A glutamate near the end of a helix, flanked by an arginine and a histidine, marked the site addressed by an antibody Fv on the large ribosomal subunit protein uL18 of Francisella tularensis subsp. mediasiatica. All structures here were computed, and every verdict on binding came from a prediction about the interface, not a measurement.

Target sequence: MDKKTARLSRSKRTRIKLRELGHTRLCVYRTPRHVYAQVISGDGSTVLVAASTVEKDVKAKCKYTGNVESAAIVGEIIADRCKEKGISQVAFDRSGYKYHGRVKALVEAAREHGLQF

Starting Fv: VH: QITLKESGPTLVKPTQTLTLTCTVSGFSLTDFSVHWIRQPPGKALEWLGVIYAGGVQLYNAAFMSRLTITKDNSKNQVVLTMNNMDPVDTATYYCARQEEGLRALDYWGQGTLVTVSS VL: DIQMTQSPSSLSASVGDRVTITCKASQDIRNYLAWYQQKPGKAPKLLIYDASTRFTGVPDRFSGSGYGTDFTFTISSLQPEDIATYFCQQFFRLSYTFGQGTKLEIK

The two are predicted to dock like this:
Amino acid sequence: MDKKTARLSRSKRTRIKLRELGHTRLCVYRTPRHVYAQVISGDGSTVLVAASTVEKDVKAKCKYTGNVESAAIVGEIIADRCKEKGISQVAFDRSGYKYHGRVKALVEAAREHGLQF
Amino acid sequence: QITLKESGPTLVKPTQTLTLTCTVSGFSLTDFSVHWIRQPPGKALEWLGVIYAGGVQLYNAAFMSRLTITKDNSKNQVVLTMNNMDPVDTATYYCARQEEGLRALDYWGQGTLVTVSS
Amino acid sequence: DIQMTQSPSSLSASVGDRVTITCKASQDIRNYLAWYQQKPGKAPKLLIYDASTRFTGVPDRFSGSGYGTDFTFTISSLQPEDIATYFCQQFFRLSYTFGQGTKLEIK
Repeated sequence: MDKKTARLSRSKRTRIKLRELGHTRLCVYRTPRHVYAQVISGDGSTVLVAASTVEKDVKAKCKYTGNVESAAIVGEIIADRCKEKGISQVAFDRSGYKYHGRVKALVEAAREHGLQF
Repeated sequence: QITLKESGPTLVKPTQTLTLTCTVSGFSLTDFSVHWIRQPPGKALEWLGVIYAGGVQLYNAAFMSRLTITKDNSKNQVVLTMNNMDPVDTATYYCARQEEGLRALDYWGQGTLVTVSS
Repeated sequence: DIQMTQSPSSLSASVGDRVTITCKASQDIRNYLAWYQQKPGKAPKLLIYDASTRFTGVPDRFSGSGYGTDFTFTISSLQPEDIATYFCQQFFRLSYTFGQGTKLEIK
């Protein structure tokens, strides 16, 4: 992370977290065969949108549901569903996964489809 | 001014590996994605793949077993490698830029014709 | 993959004519459609994105419309410099497929 981004995060972190206390969070989960994304309300009580490789349309599109391409497709879908709900910005929660592979592909595809982190 | 320029060999023999370099100027590869597209003579454009600003590579399923896209952000270069070339792979190869969140390819390179023949 | 079908494959028109080209998607792509102009021997240039938004510097005689599966590209008054092949591309789902193109000629 560059110096500007790190500095802006530290100086604004409390203010951004206060805004996000009532706001949304992208959570990603994965298994060997599937990847799941949920956008959850800031208080954690409601799943606002969801997408996963187990959906019929995703299975029809993908030869494999456990690869980088299928994860990217889930990222495209979750970003589109967020846009339909008026959600443009989320906080990303890795849920203990490293930021690479399928998790990174999902998140970066969502960014390319307009979801802001 | 935003530019992309493809460079590499114009003639490749069947079974050989093609390596093309896209050199960019006027923007940072850390902020923009770069796509590769080809156009066989007289035919439609074919999307080959993309490398995102963050480094994720995604490929067209029809080509993914033969394609690798890499980049060097500090050199402003994106590299396409395509294995096991065949005469049907003869095409003009383009690189093109995508701005984050813009659902289009806004700037294209001039293209380079690659002929695959014995 | 999402198939993109353009109509017509070619057309001839006179300077000043209104020209209409259509692009149909094999499934709902919302408004995630771009239109490109490609002159002989040159790379495509972006004209329209998000189905109807003109890219910077594109003359206002070029317009686009549509949502879902049926899209229209229009040149309101054809100019001599508009001779080109026009392509649509969907940007909704990998792999981001192109239409086969429409070749436009002046009578």

With each chain numbered sequentially, that glutamate was target E112, hydrogen-bonded to heavy-chain S33 and, backbone to backbone, to heavy-chain G101. The heavy chain covered much of the target helix running through K104 and E112, while the light chain lay mainly along the helical stretch from I73 to E84. Each round mutated the incumbent, the best design up to that point.

## Round 1

Heavy-chain E100R left predicted affinity about where it was. The glutamate, in CDR-H3, had formed a salt bridge with target R111. Arginine bridged to target E108 and E112 instead, but still lay against R111, now a like charge. Attraction and repulsion may have cancelled, and the starting design remained the incumbent.

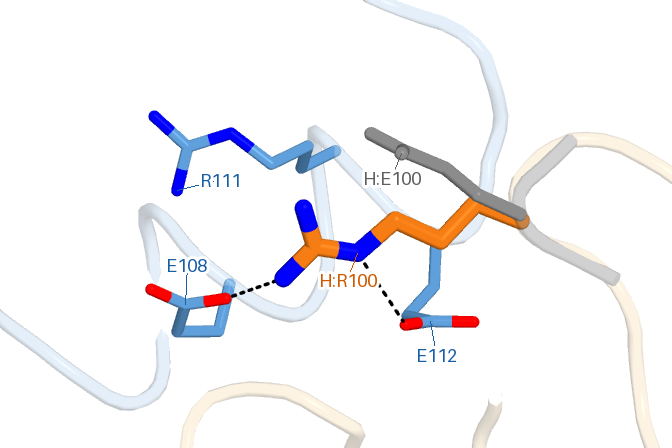
Heavy-chain E100R, with the old side chain in gray, the new one in orange, and target E108, R111 and E112 in blue. The close-ups each come from a single predicted structure, whose polar contacts are dashed; some don't hold up in repeat predictions, and the text doesn't count them.

## Round 2

With light-chain Y96L, predicted affinity fell sharply. This CDR-L3 tyrosine had rested against target E76 and hydrogen-bonded to it. The mutant could not be placed reliably on the target, but leucine is shorter and has no hydroxyl, so the loss of that polar contact was a plausible cause.

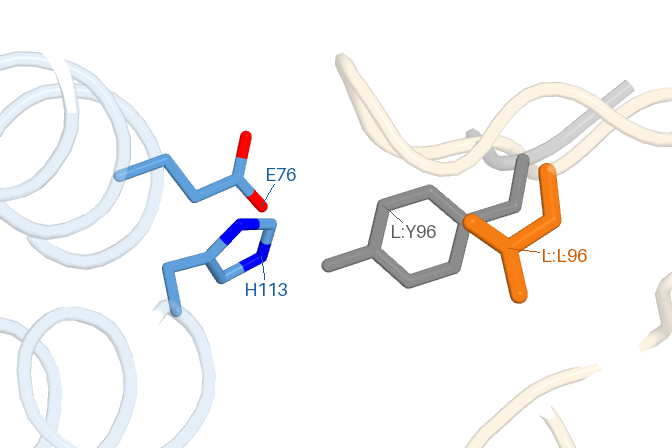
Light-chain Y96L beside target E76 and H113.

## Round 3

Heavy-chain Q98R and E100R, together with light-chain R30S, lowered predicted affinity. The new arginines paired with target E112 and E108 respectively, although heavy-chain R100 also sat near the positive target R111. In CDR-L1, serine gave up the salt bridge to target E84. The Fv shifted, and heavy-chain contacts with target K104, V68 and E69 disappeared. No single mutation could be blamed.

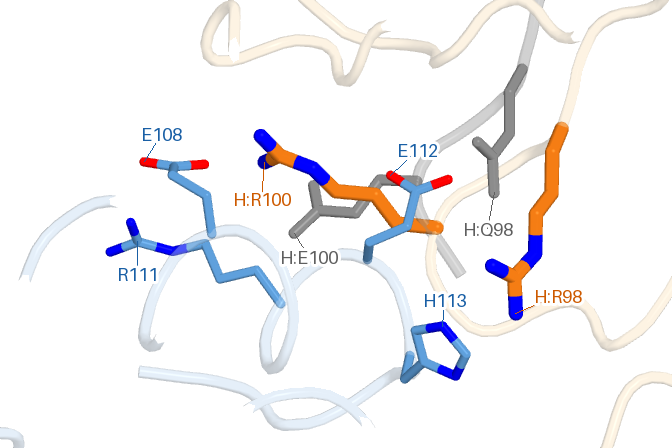
Heavy-chain E100R and Q98R with target E108, R111, E112 and H113.

## Round 4

The combination of heavy-chain Y52L and E99R with light-chain L94F raised predicted affinity slightly, and all three entered the incumbent. Light-chain F94 lost the leucine's backbone hydrogen bonds to target K61 and E76, but spread across E69 as well as I73. In CDR-H2, L52 stayed against target E108 and E112 while releasing A109. Heavy-chain residue 99 had no lasting contact in either form. The phenylalanine's broader face may have helped, though its share was not isolated.

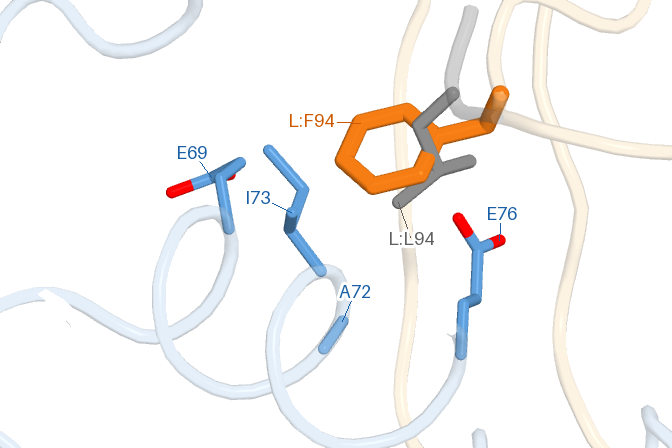
Light-chain L94F among target E69, A72, I73 and E76.

## Round 5

Heavy-chain Q57K and Q98R plus light-chain S95D made no appreciable difference to predicted affinity and were dropped. Heavy-chain R98 formed a salt bridge with target E112, as did light-chain D95 with target K61, while heavy-chain K57 only grazed the surface. Elsewhere, heavy-chain R103 lost its hydrogen bond to the backbone of target H113. Such losses, or the cost of stripping water from charged groups, may have offset the new ion pairs.

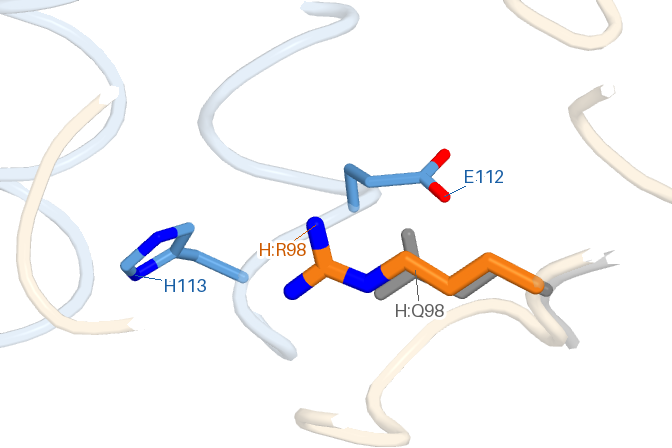
Heavy-chain Q98R next to target E112 and H113.

## Round 6

When heavy-chain Q57L joined light-chain F92V and F94V, predicted affinity fell steeply. In the incumbent, light-chain F92 had covered target D80 and F94 had covered target E69 and I73, whereas heavy-chain Q57 hardly reached the target. No dependable model of the complex emerged. Shrinking both CDR-L3 rings to short, branched valines seemed the likeliest explanation.

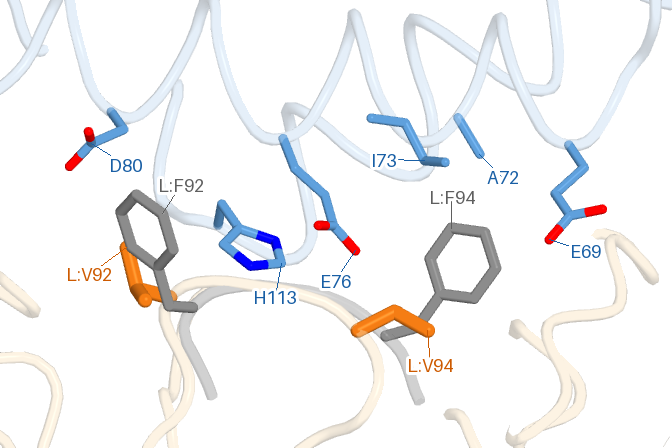
Light-chain F94V and F92V with target E69, A72, I73, E76, D80 and H113.

## Round 7

Heavy-chain G54T and Q98N with light-chain F91K produced a large fall in predicted affinity. The backbone of heavy-chain G54 had hydrogen-bonded to target K104 and E108, and that of light-chain F91 to target H113. Heavy-chain Q98 had leaned on target E112. Threonine tolerates fewer backbone shapes than glycine and might have distorted CDR-H2, but the mutant's placement was too uncertain to show a cause.

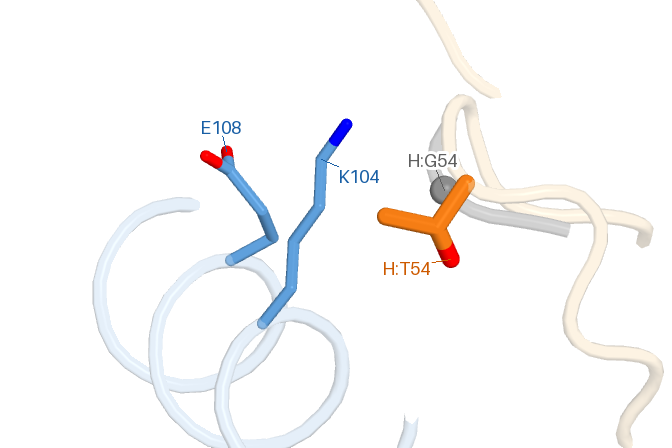
Heavy-chain G54T near target K104 and E108, with the old binder superimposed on the new pose.

## Round 8

After heavy-chain G54K and Q98N and light-chain Y96L were introduced, predicted affinity fell. Heavy-chain K54 kept the backbone bond to target K104, but now lay against E108 without bonding to it. The shorter heavy-chain N98 scarcely reached target E112, and light-chain L96 lost the hydrogen bond to target E76. That last loss agreed with round 2, although the fall was smaller in this setting.

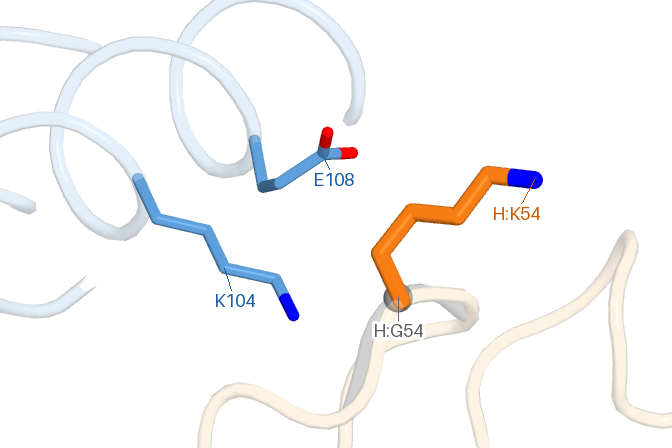
Heavy-chain G54K beside target K104 and E108.

## Round 9

Heavy-chain H35R reduced predicted affinity. The CDR-H1 histidine had only brushed target E112, and arginine reached it to form a salt bridge. However, heavy-chain L52 came away from that same glutamate, and light-chain contacts with target K83 and I73 were lost. Accommodating the long side chain may have cost more than its charge returned.

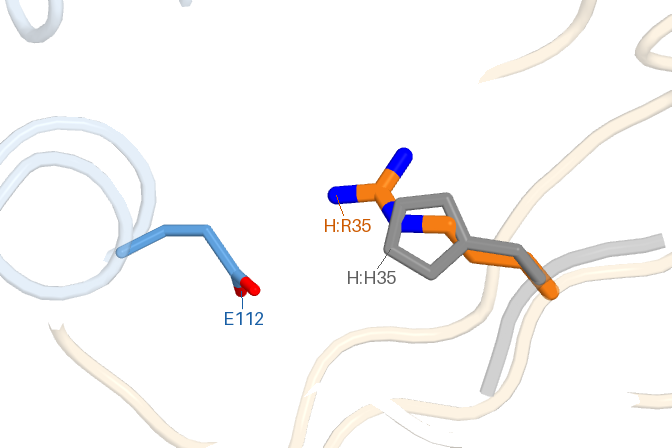
Heavy-chain H35R with target E112.

## Round 10

Under light-chain F92K, predicted affinity fell. Lysine preserved both the contact with target D80 and the backbone hydrogen bond to target H113, so its own contacts did not explain the result. Its neighbour, light-chain R93, moved its salt bridge from target E76 to D80 and left I73, suggesting an indirect effect on the loop.

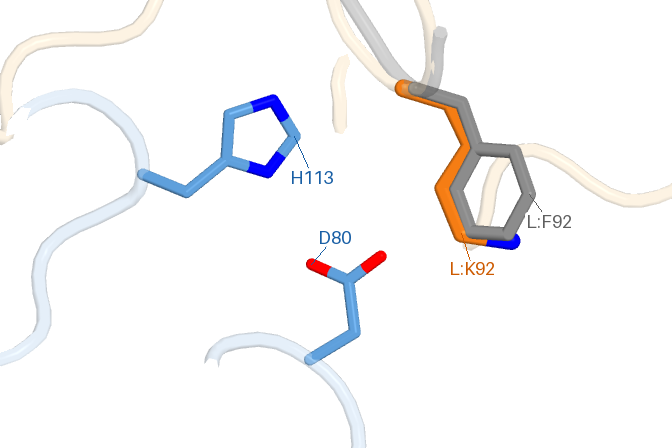
Light-chain F92K beside target D80 and H113.

## Round 11

Heavy-chain E100R, now made in the round 4 design, gave a slight rise in predicted affinity and was kept. Arginine exchanged the salt bridge to target R111 for one to E108, while remaining against R111 despite their shared charge. The same mutation had been neutral in round 1, so this looked like a finely balanced trade that depended on the surrounding sequence.

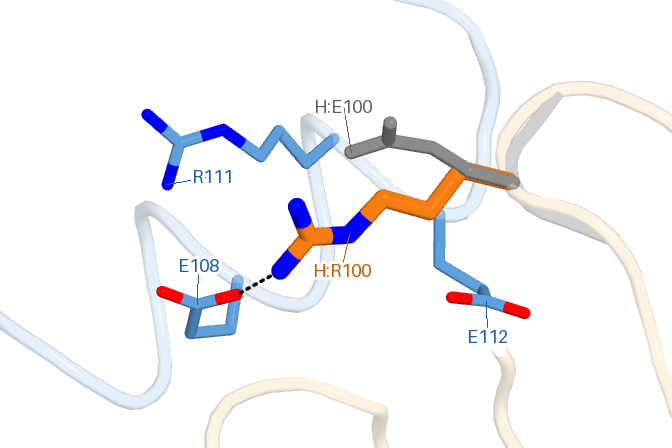
Heavy-chain E100R among target E108, R111 and E112.

## Round 12

Heavy-chain G101S and R103Q brought predicted affinity down slightly. Serine retained the backbone-to-backbone bond with target E112. Glutamine removed a positive charge from the vicinity of target K83, but also surrendered the arginine's hydrogen bond to the backbone of target H113. Light-chain R30 lost its salt bridge to target E84 as well, and these losses perhaps outweighed the relief of repulsion.

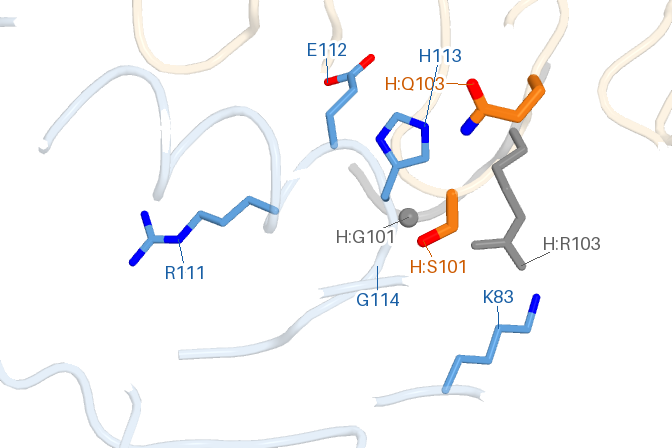
Heavy-chain G101S and R103Q with target K83, R111, E112, H113 and G114.

## Round 13

Heavy-chain S33H sent predicted affinity far below the incumbent's. The small CDR-H1 serine had hydrogen-bonded to target E112. Histidine can also donate a hydrogen bond, but its ring probably could not fit where the hydroxyl had been. This remained an inference, since the mutant had no trustworthy bound structure.

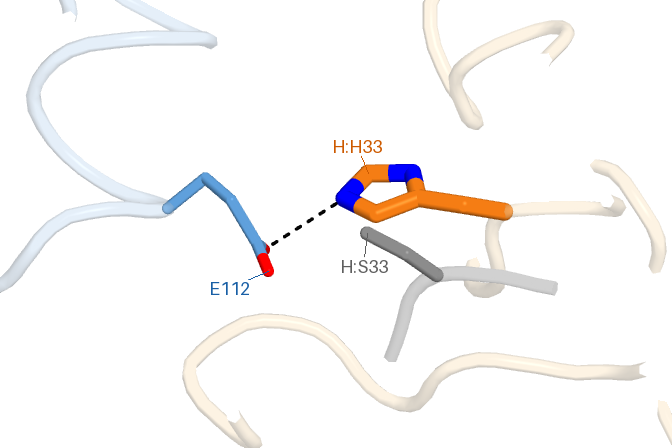
Heavy-chain S33H next to target E112.

## Round 14

Pairing heavy-chain Q57I with light-chain Y96V caused predicted affinity to fall. Heavy-chain residue 57 stayed at the margin, just skimming target V68. Light-chain V96 could not supply the tyrosine's hydrogen bond to target E76 and found no stable contact of its own. As in rounds 2 and 8, an aliphatic residue here accompanied a loss.

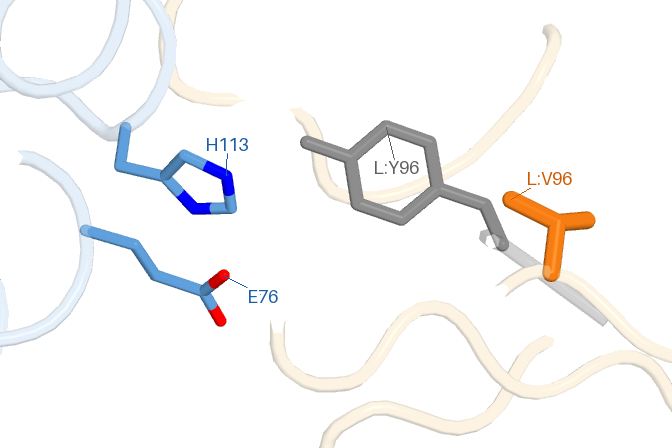
Light-chain Y96V with target E76 and H113.

## Round 15

With heavy-chain G54H and G101D and light-chain R30N, predicted affinity fell heavily. The glycines had made backbone bonds to target K104 and E112 respectively, and the arginine had formed salt bridges with target D80 and E84. The new binding geometry was unresolved. Bulk in CDR-H2, a negative charge near target E112 and the loss of a positive charge in CDR-L1 could each have contributed.

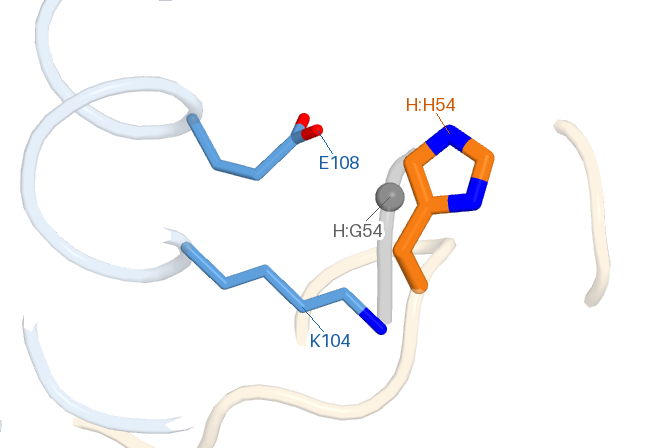
Heavy-chain G54H near target K104 and E108.

## Round 16

Heavy-chain L52F led to a fall in predicted affinity. Like the original tyrosine, phenylalanine touched target A109 in addition to E108 and E112. Meanwhile, heavy-chain Q98 no longer nestled against target E112, nor heavy-chain R100 against target R111. A ring here may have disturbed the seating of CDR-H3, a reading compatible with round 4.

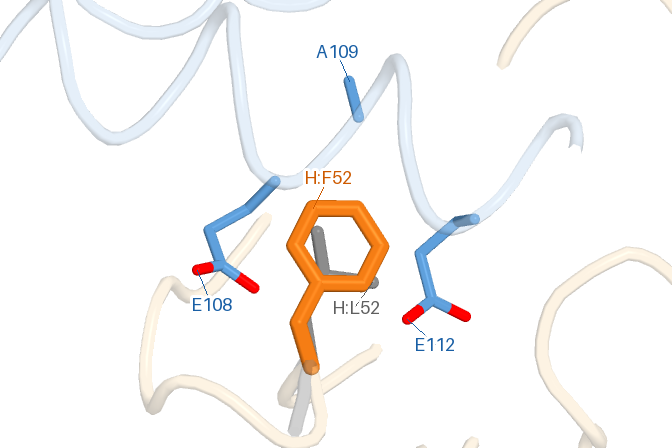
Heavy-chain L52F with target E108, A109 and E112.

## Round 17

When heavy-chain Q98R was combined with light-chain F91L, predicted affinity rose, and both passed into the incumbent. Arginine stayed against target E112 and replaced the glutamine's neutral hydrogen bond with a salt bridge. Light-chain residue 91 made only glancing contact with target H113 before and after, while light-chain R93 gained a salt bridge to target D80. Heavy-chain R98 offered the most direct explanation, although it had brought no net gain with other partners in rounds 3 and 5.

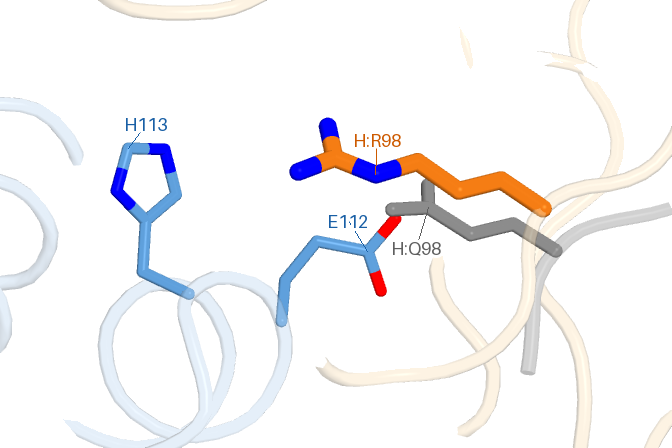
Heavy-chain Q98R beside target E112 and H113.

## Round 18

The reversion heavy-chain R98Q made predicted affinity fall sharply. Glutamine had no persistent contact with the target, and the Fv shifted: heavy-chain L52 left target E108, while heavy-chain G54 and V56 lost their hold on target K104. Because light-chain L91 was retained, this round isolated the arginine's value in that background. Its salt bridge to target E112 probably helped keep the heavy chain in register.

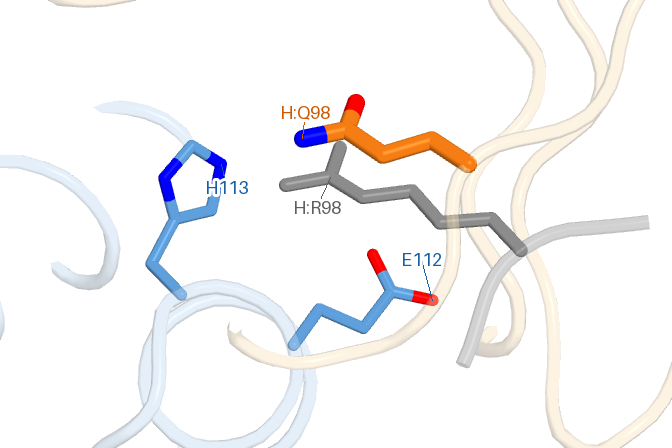
Heavy-chain R98Q with target E112 and H113.

## The final design

The round 17 design was the best overall, with predicted affinity far above that of the start and a confidently modelled interface. It carried heavy-chain Y52L, Q98R, E99R and E100R, and light-chain F91L and L94F.

Final Fv: VH: QITLKESGPTLVKPTQTLTLTCTVSGFSLTDFSVHWIRQPPGKALEWLGVILAGGVQLYNAAFMSRLTITKDNSKNQVVLTMNNMDPVDTATYYCARRRRGLRALDYWGQGTLVTVSS VL: DIQMTQSPSSLSASVGDRVTITCKASQDIRNYLAWYQQKPGKAPKLLIYDASTRFTGVPDRFSGSGYGTDFTFTISSLQPEDIATYFCQQLFRFSYTFGQGTKLEIK

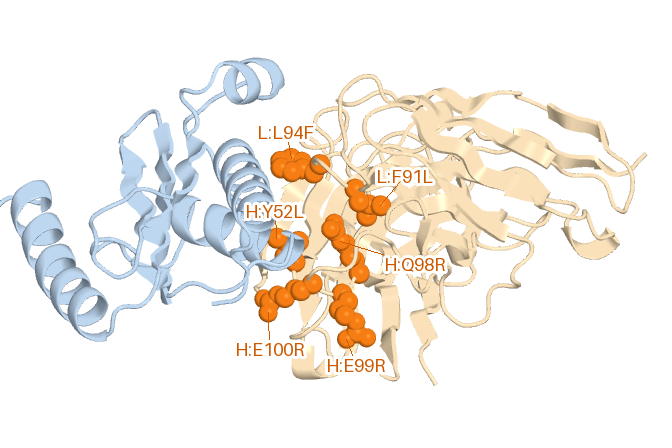
The whole final complex, with the target in pale blue, the binder in pale orange, and side chains that differ from the start as orange spheres.

## What the target wanted

The predictions favored a binder closely fitted around target E112, with a small hydroxyl at heavy-chain 33, an arginine at heavy-chain 98 and a backbone hydrogen bond from heavy-chain G101. Beside them, leucine was preferred to phenylalanine at heavy-chain 52, and an arginine at heavy-chain 100, reaching target E108, offered at most a small benefit.

On the light chain, the predictions favored tyrosine at 96 to bond with target E76, and phenylalanine at 92 over target D80. They also leaned toward light-chain F94 against target E69, A72 and I73, and light-chain R30 facing target D80 and E84, though those positions were changed only alongside others.

The changes to avoid were a bulky ring at heavy-chain 33, aliphatic residues at light-chain 96 and, less certainly, any replacement of heavy-chain G54. Despite the site's many acidic residues, positive charge alone was not enough: arginine at heavy-chain 35 and lysine at light-chain 92 both lowered predicted affinity. New salt bridges appeared to pay only where the surrounding interface could accommodate them.